Designing a minibinder against UDP-glucose 4-epimerase

The target, UDP-glucose 4-epimerase from Eubacterium: MIPIILEVAAGEREAVQVFGNDYPTKDGTGVRDFIHVVDLVDAHILGLDKLFRNESAIYNLGNGQGFTVMEMIEAARKVTGHPVSAIITDRRPGDIAISIASSEKAKQELGWEPKYQEVEKIIETAWKFKQSRHEKED

The starting binder, a helical protein of 92 residues: HRLTRAQLMLLARAFLDAARDYLESGGEGDPEDFLARFSRRADEIEDPGAREFARQMHRELARQIPHMDADELVRFMMDMIRELIRAIRDAQ

Backbone model:
Amino acid sequence: MIPIILEVAAGEREAVQVFGNDYPTKDGTGVRDFIHVVDLVDAHILGLDKLFRNESAIYNLGNGQGFTVMEMIEAARKVTGHPVSAIITDRRPGDIAISIASSEKAKQELGWEPKYQEVEKIIETAWKFKQSRHEKED
Amino acid sequence: HRLTRAQLMLLARAFLDAARDYLESGGEGDPEDFLARFSRRADEIEDPGAREFARQMHRELARQIPHMDADELVRFMMDMIRELIRAIRDAQ
């Protein structure tokens, strides 16, 4: 989702497709959870000691705060300063209104505390990284 | 693999720390910065076998990473992390 939105902001894609706007959510678009890649790497670092002691477990990782698809698009417009065109289309088969992962086990057992919990910060970090790679290649 | 579980842990920690620091700095978009961070951490590994393997891994990464865009690099790093974790689990 976020990579596609940023491709539109960079002019590499014409529009973001928004699959449904009639869900029982804040603005009718689906709610999704996102985890910043730095927070994901931190969880793996915290888990290394458990793996070394043969204490394996399965953890769900998420920032615990959901954002609608439209909230992510609006945040991208604000952060990038570019238009992000959105096309509303029909729901996809199997899509759900809200998809949020519970990370309570990871927080309790690993002491994992995500740093990047706001959608604008998540998008800002991804945008800076995308722009830096593009500029260097040119 | 030929590495012990303890050696794999040292390698995984060096890779994860370099990846975390690179991604947190915003990456500047320069894969050479990640490679430099990993090389430094690899050289700091006191175990000679793990250190030599990490240096070999750095040389292989130096051939692949410069050809990747931002999204490919992040995906590649996460795939490598998952492979390292799987190798540690399997070395029981």

The site is largely helical. One target stretch presents Val37, Val38, Leu40, Val41, His44, Ile45, Leu48, Leu51 and Phe52, a mostly nonpolar surface interrupted by Asp42 and Asp49. Nearby lie target Lys115 and a patch around target Phe129. The binder meets this surface mainly with helices 1 and 4.

All structures and changes in binding described here come from computer prediction, with nothing measured in a laboratory. Each trial modifies the best design so far and is compared with it, and its replacements are kept only if it comes out ahead. Residues belong to the binder unless marked as the target's.

Trial 1. What does p.Ala6Arg/p.Tyr22Trp, a pair of replacements in helix 1, do?

Prediction: It scores above the starting design, and both replacements are carried forward. Arg6 grazes target Phe52, where alanine had no lasting contact, and Leu10 now meets that ring too. Trp22 rests against target Phe129 as tyrosine did, perhaps covering it better with a broader ring. Asp69 gains a salt bridge to target Arg133, while Arg5 loses its hydrogen bonds to the target. Neither replacement can be credited alone.

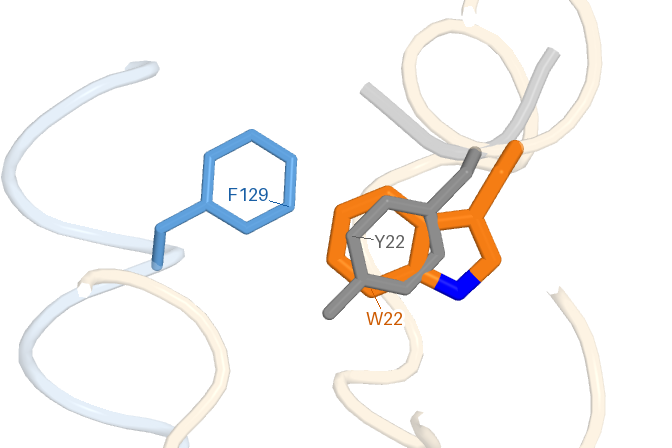
p.Tyr22Trp beside target Phe129, with the old side chain gray, the new one orange and the target blue. Here and below, any dashes link polar atoms that lie close in one sampled model; a bond that most other predictions lack is treated as absent in the text.

Trial 2. How does p.Leu23Tyr/p.Ile85Arg fare?

Prediction: The modelled interface deteriorates. Tyr23 keeps leucine's contacts with target Val37 and Phe129 and adds target Val38. In helix 4, Arg85 leans on target His44, which isoleucine only brushed. However, the binder shifts, separating Arg20 from target Val41 and Glu24 from target Val38. The larger side chains may gain contact at their neighbors' expense.

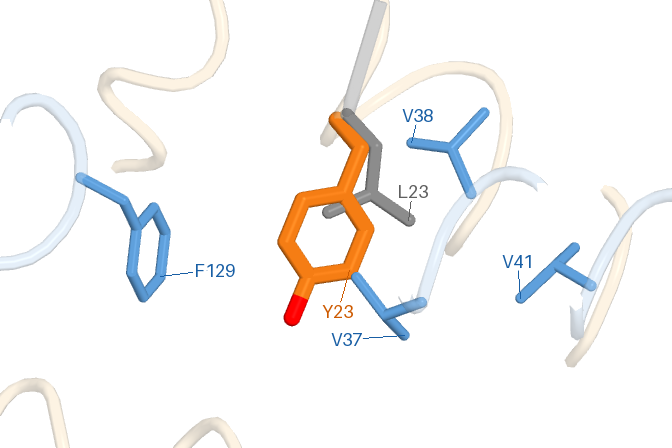
p.Leu23Tyr with target Val37, Val38, Val41 and Phe129.

Trial 3. What follows from p.Leu16Ile/p.Glu24Lys/p.Ile88Val?

Prediction: It comes out behind. Leu16, in helix 1, lies against target His44 and Ile45, whereas isoleucine, branched nearer the backbone, keeps only the latter. Lys24 still touches target Val38, but reversing the charge removes the salt bridge to target Lys115. These losses plausibly outweigh the firmer contact of Val88 with target Leu48.

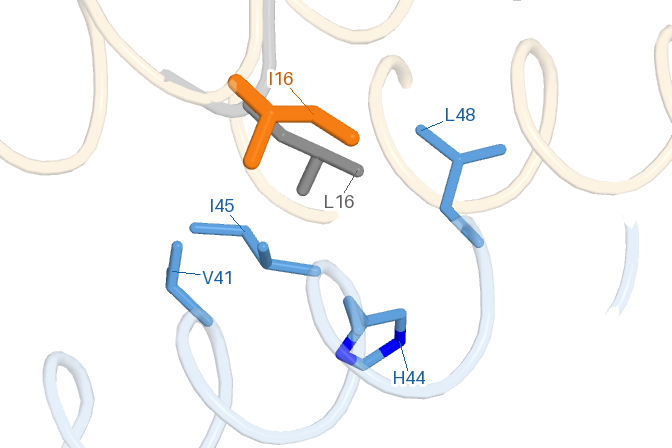
p.Leu16Ile among target Val41, His44, Ile45 and Leu48.

Trial 4. What happens with p.Arg13Asn/p.Glu24Trp?

Prediction: It scores far below the best design so far, and the binder cannot be placed reliably. Arg13 had lain across target Ile45 and Leu48 while pairing with target Asp49, and Glu24 had paired with target Lys115. Neutral side chains cannot form these salt bridges, a likely part of the cost.

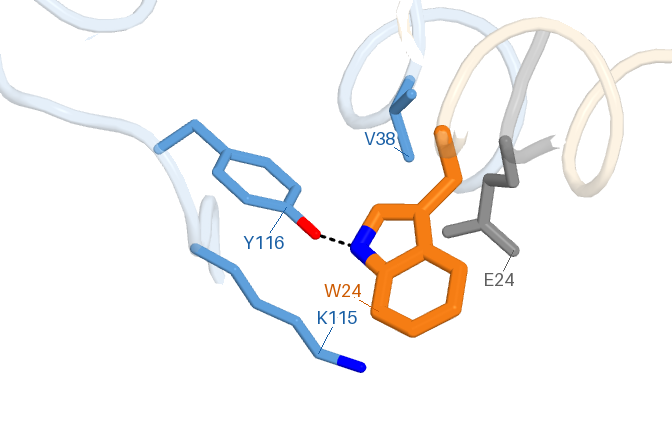
p.Glu24Trp with target Val38, Lys115 and Tyr116.

Trial 5. How does the design respond to p.Arg5Asp/p.Leu23Thr/p.Gly29Phe?

Prediction: The calculation strongly disfavors it and finds no dependable arrangement. Arg5 and the loop residue Gly29 only skimmed the target, whereas Leu23 sat against target Val37 and Phe129. Small, polar threonine may cover that nonpolar patch poorly, though losing a flexible glycine could also strain the loop.

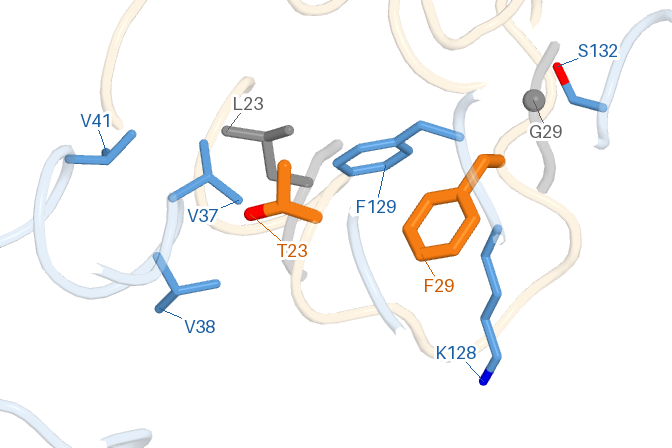
p.Leu23Thr/p.Gly29Phe near target Val37, Phe129 and Ser132.

Trial 6. What about p.Leu16Ile/p.Met68Trp/p.Ile81Leu?

Prediction: It falls far behind, leaving the binder's position uncertain. Leu16 and Ile81 had met target His44 from helices 1 and 4, so changing both branching patterns may spoil a shared fit. Met68 had used its backbone to hydrogen-bond with target Lys136, and bulky tryptophan might disturb that loop.

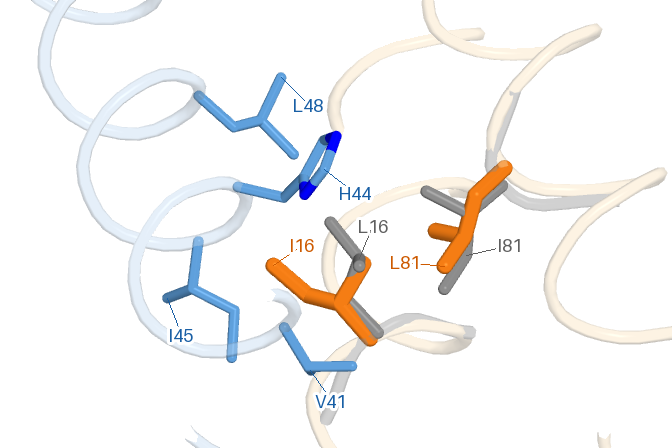
p.Leu16Ile/p.Ile81Leu laid onto the earlier design's pose, with target Val41, His44, Ile45 and Leu48.

Trial 7. What is the effect of p.Leu23Met/p.Glu24Trp?

Prediction: It scores below the best design so far. Met23 keeps target Val37 and reaches target Val38 and Val41, but leaves target Phe129. Trp24 retains the contact with target Val38 without the salt bridge to target Lys115. Extra nonpolar surface apparently does not make up for what is lost.

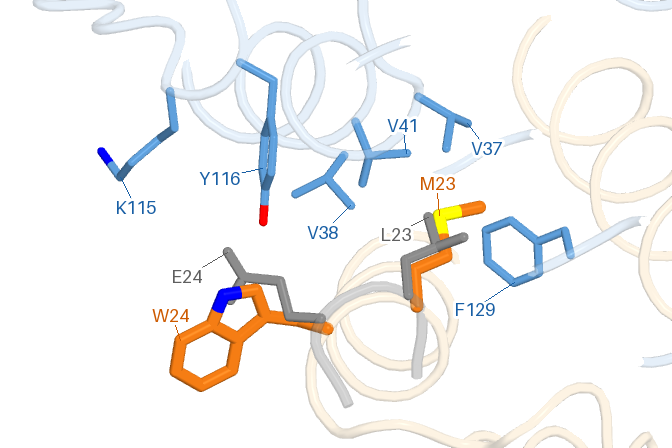
p.Leu23Met/p.Glu24Trp with target Val37, Val38, Val41, Lys115 and Phe129.

Trial 8. Where does p.Arg6His/p.Leu10Asp/p.Ala70Ser land?

Prediction: It is disfavored. His6 sits more fully against target Phe52 than arginine did, and Ser70 adds a hydrogen bond to target Ser132 while staying beside target Phe129. Asp10, however, loses leucine's contact with target Phe52. A short, charged side chain is a poor partner for that ring and may account for the decline.

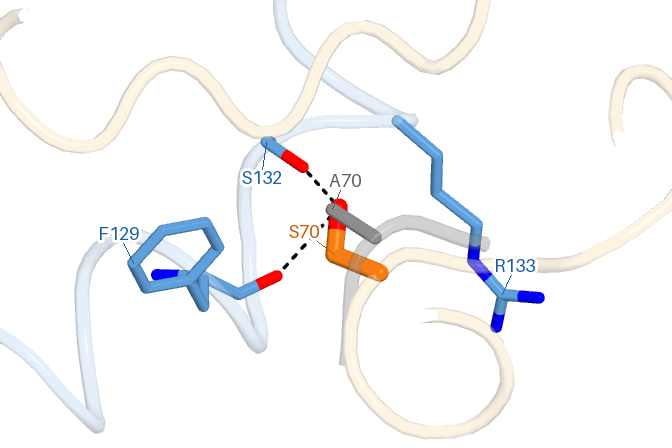
p.Ala70Ser beside target Phe129, Ser132 and Arg133.

Trial 9. What comes of p.Arg20Val/p.Met68Asn/p.Ala70Ile?

Prediction: The modelled interface deteriorates sharply, with no trustworthy placement. Arg20 had stretched from helix 1 over target Val41 and Ile45 and formed a salt bridge with target Asp42. Valine has neither that reach nor that charge. Isoleucine might also crowd target Phe129 where Ala70 fitted, and the role of the loop replacement cannot be separated out.

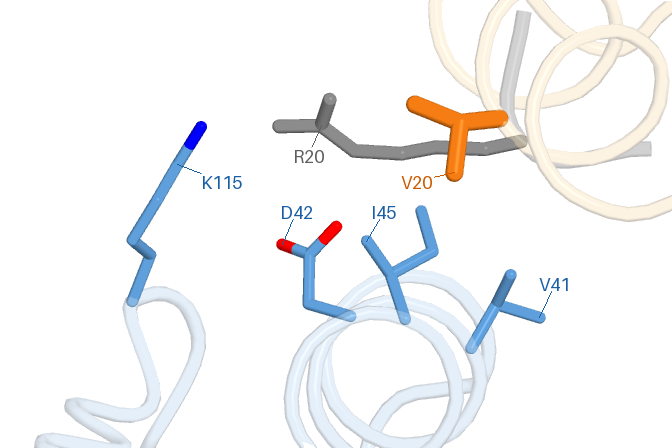
p.Arg20Val with target Val41, Asp42, Ile45 and Lys115.

Trial 10. How do the three rings of p.Leu16His/p.Val74Tyr/p.Met78Phe perform?

Prediction: The variant comes out far behind. His16 keeps leucine's partners and adds target Leu48. In helix 4, Tyr74 touches target Val37 as well as Phe129, while Phe78 exchanges target Val41 for Val37 and Leu40. Although Met9 loses target Leu48, the contacts do not explain so large a drop. Rigid or partly polar rings may be awkward to bury here.

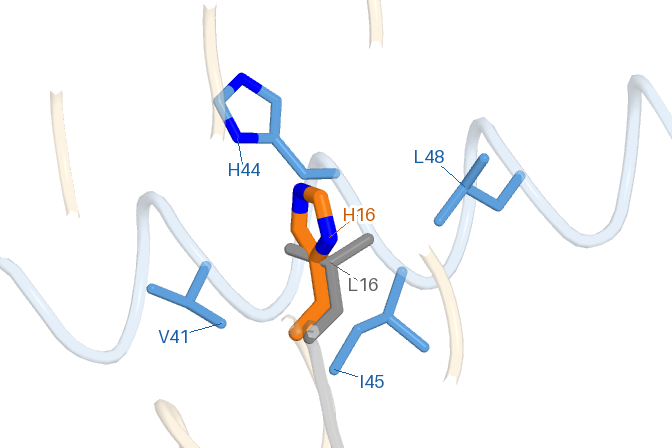
p.Leu16His among target Val41, His44, Ile45 and Leu48.

Trial 11. What does p.Glu24Pro/p.Pro66Gly/p.Met78Lys change?

Prediction: It scores below the best design so far. Pro24 gives up target Val38 and Lys115, and Gly66 loses a faint touch on target Lys136. Lys78 leaves target Val41 for Val37 and Leu40, bringing a charge near nonpolar groups. That mismatch, the lost salt bridge and proline's tendency to disrupt helices could each contribute.

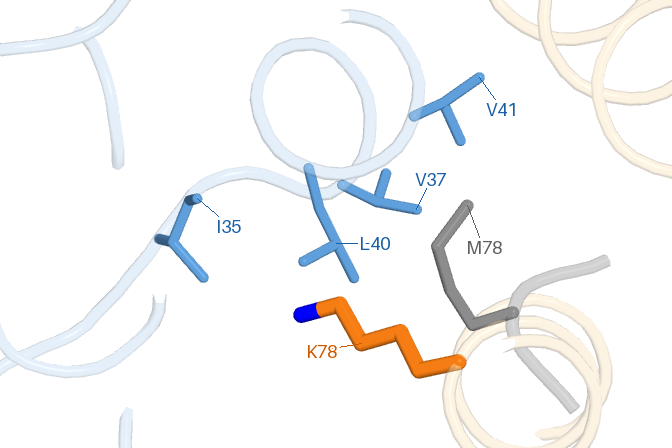
p.Met78Lys with target Ile35, Val37, Leu40 and Val41.

Trial 12. How does p.Leu16Gln/p.Leu23Ala/p.Glu28Val compare?

Prediction: It is heavily disfavored, and no reliable complex emerges. Glu28, in a loop, had no stable target partner, but the leucines together covered target Val37, His44, Ile45 and Phe129. Making one polar and shortening the other probably removes much of the hydrophobic contact made by helix 1.

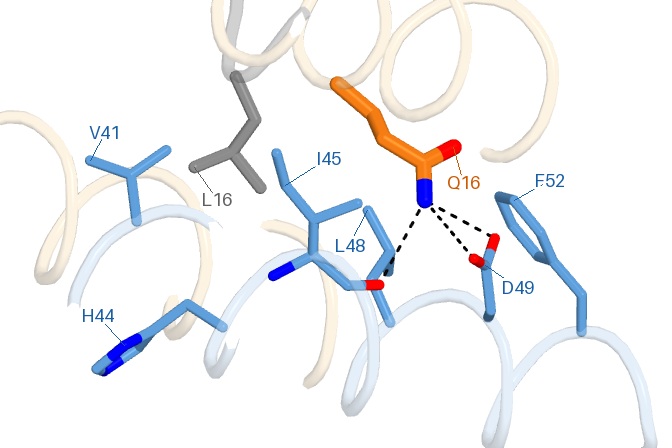
p.Leu16Gln near target Val41, His44, Ile45 and Leu48.

Trial 13. What results from p.Met9Ile/p.Asp69Ser?

Prediction: It scores about level and is not kept. Ile9, in helix 1, holds target Leu51 and Phe52 but lets go of target Leu48. Ser69 loses the loop's salt bridges to target Arg133 and Lys136, while Asp71 gains a backbone hydrogen bond to target Phe129. Those bridges may matter little, or gains may offset their loss.

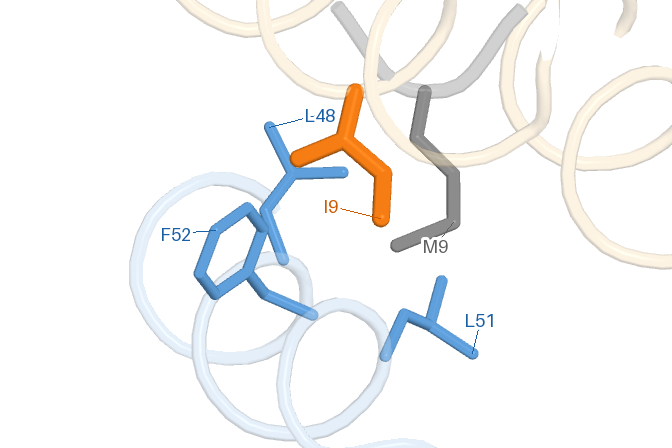
p.Met9Ile beside target Leu48, Leu51 and Phe52.

Trial 14. What if the charges are rearranged by p.Arg20Pro/p.Asp69Lys/p.Asp71Glu?

Prediction: The modelled interface deteriorates. Pro20 retains only target Val41, losing target Ile45 and the salt bridge to target Asp42, and it may distort helix 1. Lys69 forfeits aspartate's salt bridges, and Glu71 pairs with target Lys130 instead of Arg133. Since the bridges at position 69 were expendable in trial 13, position 20 is a likelier cause.

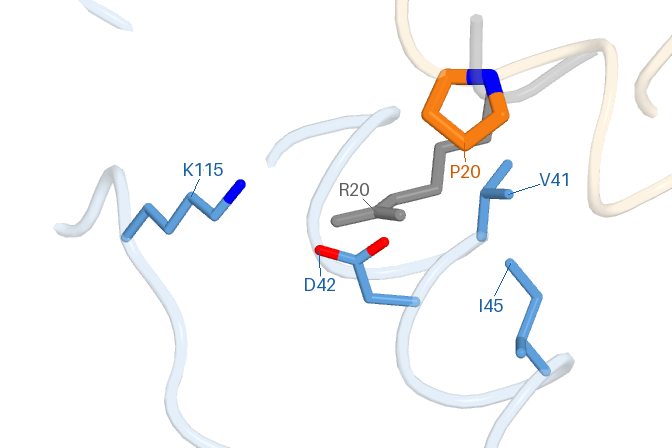
p.Arg20Pro with target Val41, Asp42, Ile45 and Lys115.

Trial 15. How does p.Arg13Phe/p.Leu16Arg/p.Glu28Tyr turn out?

Prediction: It scores far below the best design so far, with no credible binding position. Phenylalanine cannot replace the salt bridge from Arg13 to target Asp49. Arg16 brings a long, charged side chain where leucine fitted against target His44 and Ile45. Both seem likelier causes than the loop replacement at position 28.

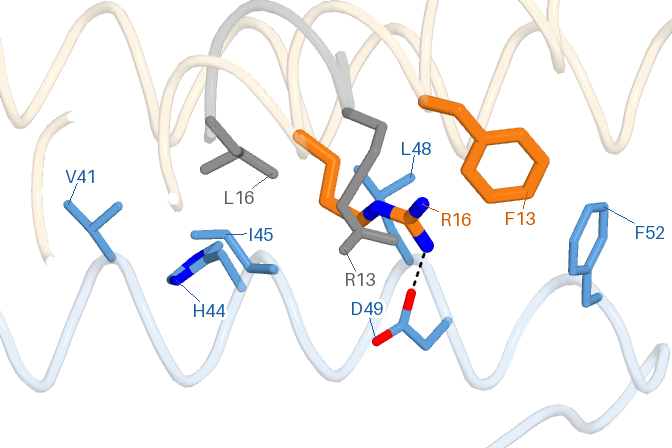
p.Arg13Phe/p.Leu16Arg with target His44, Ile45, Leu48 and Asp49.

Trial 16. What does the calculation make of p.Leu10Met/p.Pro66Trp/p.His67Gly?

Prediction: The result is essentially unchanged, so the best design so far stays. Met10 covers target Phe52 as leucine did, suggesting that either nonpolar side chain serves. Positions 66 and 67 in helix 3 lose only glancing contacts with target Lys136, and Asp71 loses its salt bridge to target Arg133 without evident cost.

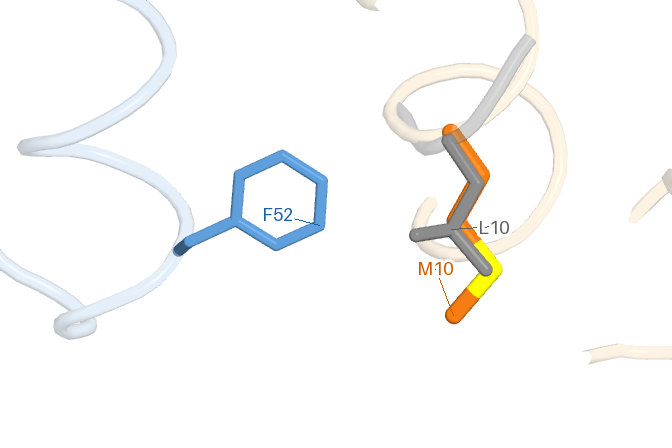
p.Leu10Met beside target Phe52.

Trial 17. What happens with p.Gly26Ala/p.Ala70Asp/p.Ile81Met?

Prediction: The modelled interface improves, and all three are carried forward. Asp70 stays against target Phe129 and adds hydrogen bonds to target Ser132 and His134. Flexible Met81 keeps isoleucine's contact with target His44 and extends to target Leu40 and Val41. Ala26 gives up a backbone hydrogen bond to target Lys128. The new polar bonds and wider packing may both help, though neither is tested alone.

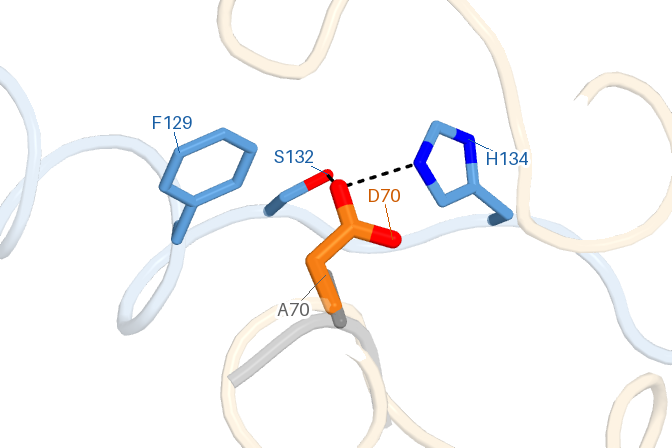
p.Ala70Asp with target Phe129, Ser132 and His134.

Trial 18. How does p.Met9Ile/p.Asp71Glu/p.Ile85Met fare?

Prediction: It comes out ahead, and all three are kept. Ile9 preserves contact with target Leu48, Leu51 and Phe52. The longer Glu71 leaves target Phe129 and forms a salt bridge with target Lys130, while Met85 reaches beyond target His44 to Leu48. Ala12 also meets target Leu48, and Arg6 hydrogen-bonds to the backbone of target Phe52. Ile9 and Glu71 appeared earlier in combinations that brought no gain, so Met85 or the changed surroundings may make the difference.

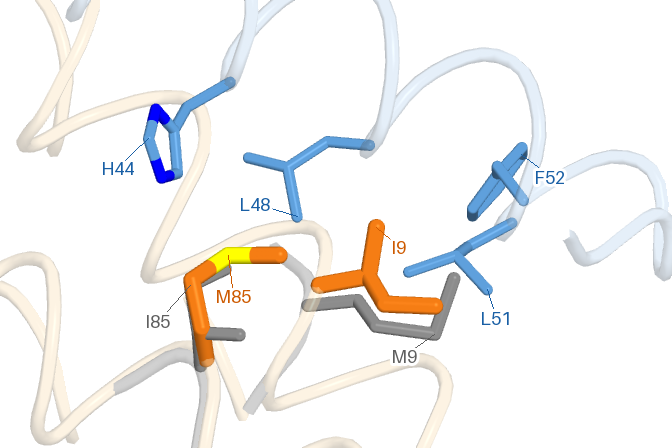
p.Met9Ile/p.Ile85Met with target His44, Leu48, Leu51 and Phe52.

The best design overall combines trials 1, 17 and 18, carrying p.Ala6Arg/p.Met9Ile/p.Tyr22Trp/p.Gly26Ala/p.Ala70Asp/p.Asp71Glu/p.Ile81Met/p.Ile85Met. It scores far above the start, and its interface is predicted with confidence.

Its sequence: HRLTRRQLILLARAFLDAARDWLESAGEGDPEDFLARFSRRADEIEDPGAREFARQMHRELARQIPHMDDEELVRFMMDMMRELMRAIRDAQ

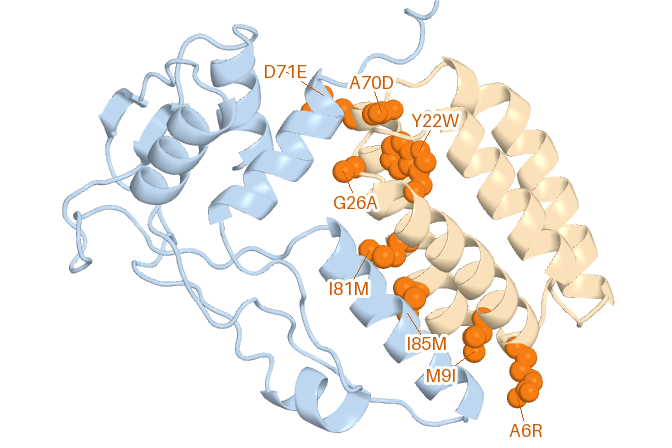
The final complex, with the target pale blue, the binder pale orange and side chains that differ from the start as orange spheres.

What does this target want from a binder?

The predictions favor a nonpolar face on helix 1. That means isoleucine or methionine at 9 and leucine or methionine at 10 near target Phe52, Leu16 against target His44 and Ile45, and Trp22 and Leu23 by target Phe129. Long charged side chains border this face, pairing Arg13 with target Asp49, Arg20 with target Asp42 and Glu24 with target Lys115.

On helix 4, they favor flexible methionines at 81 and 85 around target His44, a hydrogen-bond acceptor such as Asp70 for target Ser132 and His134, and Glu71 for target Lys130. Positions 66, 67 and 69 appear more tolerant.

Because replacements always come in groups, advice about single positions remains an inference. The calculation disfavors every combination that replaces Leu16 or Leu23 or removes one of the three salt bridges from helix 1. It also disfavors those that put proline in that helix, a charge at 10, 78 or 85, or bulky rings at 74 and 78, even when they add contacts.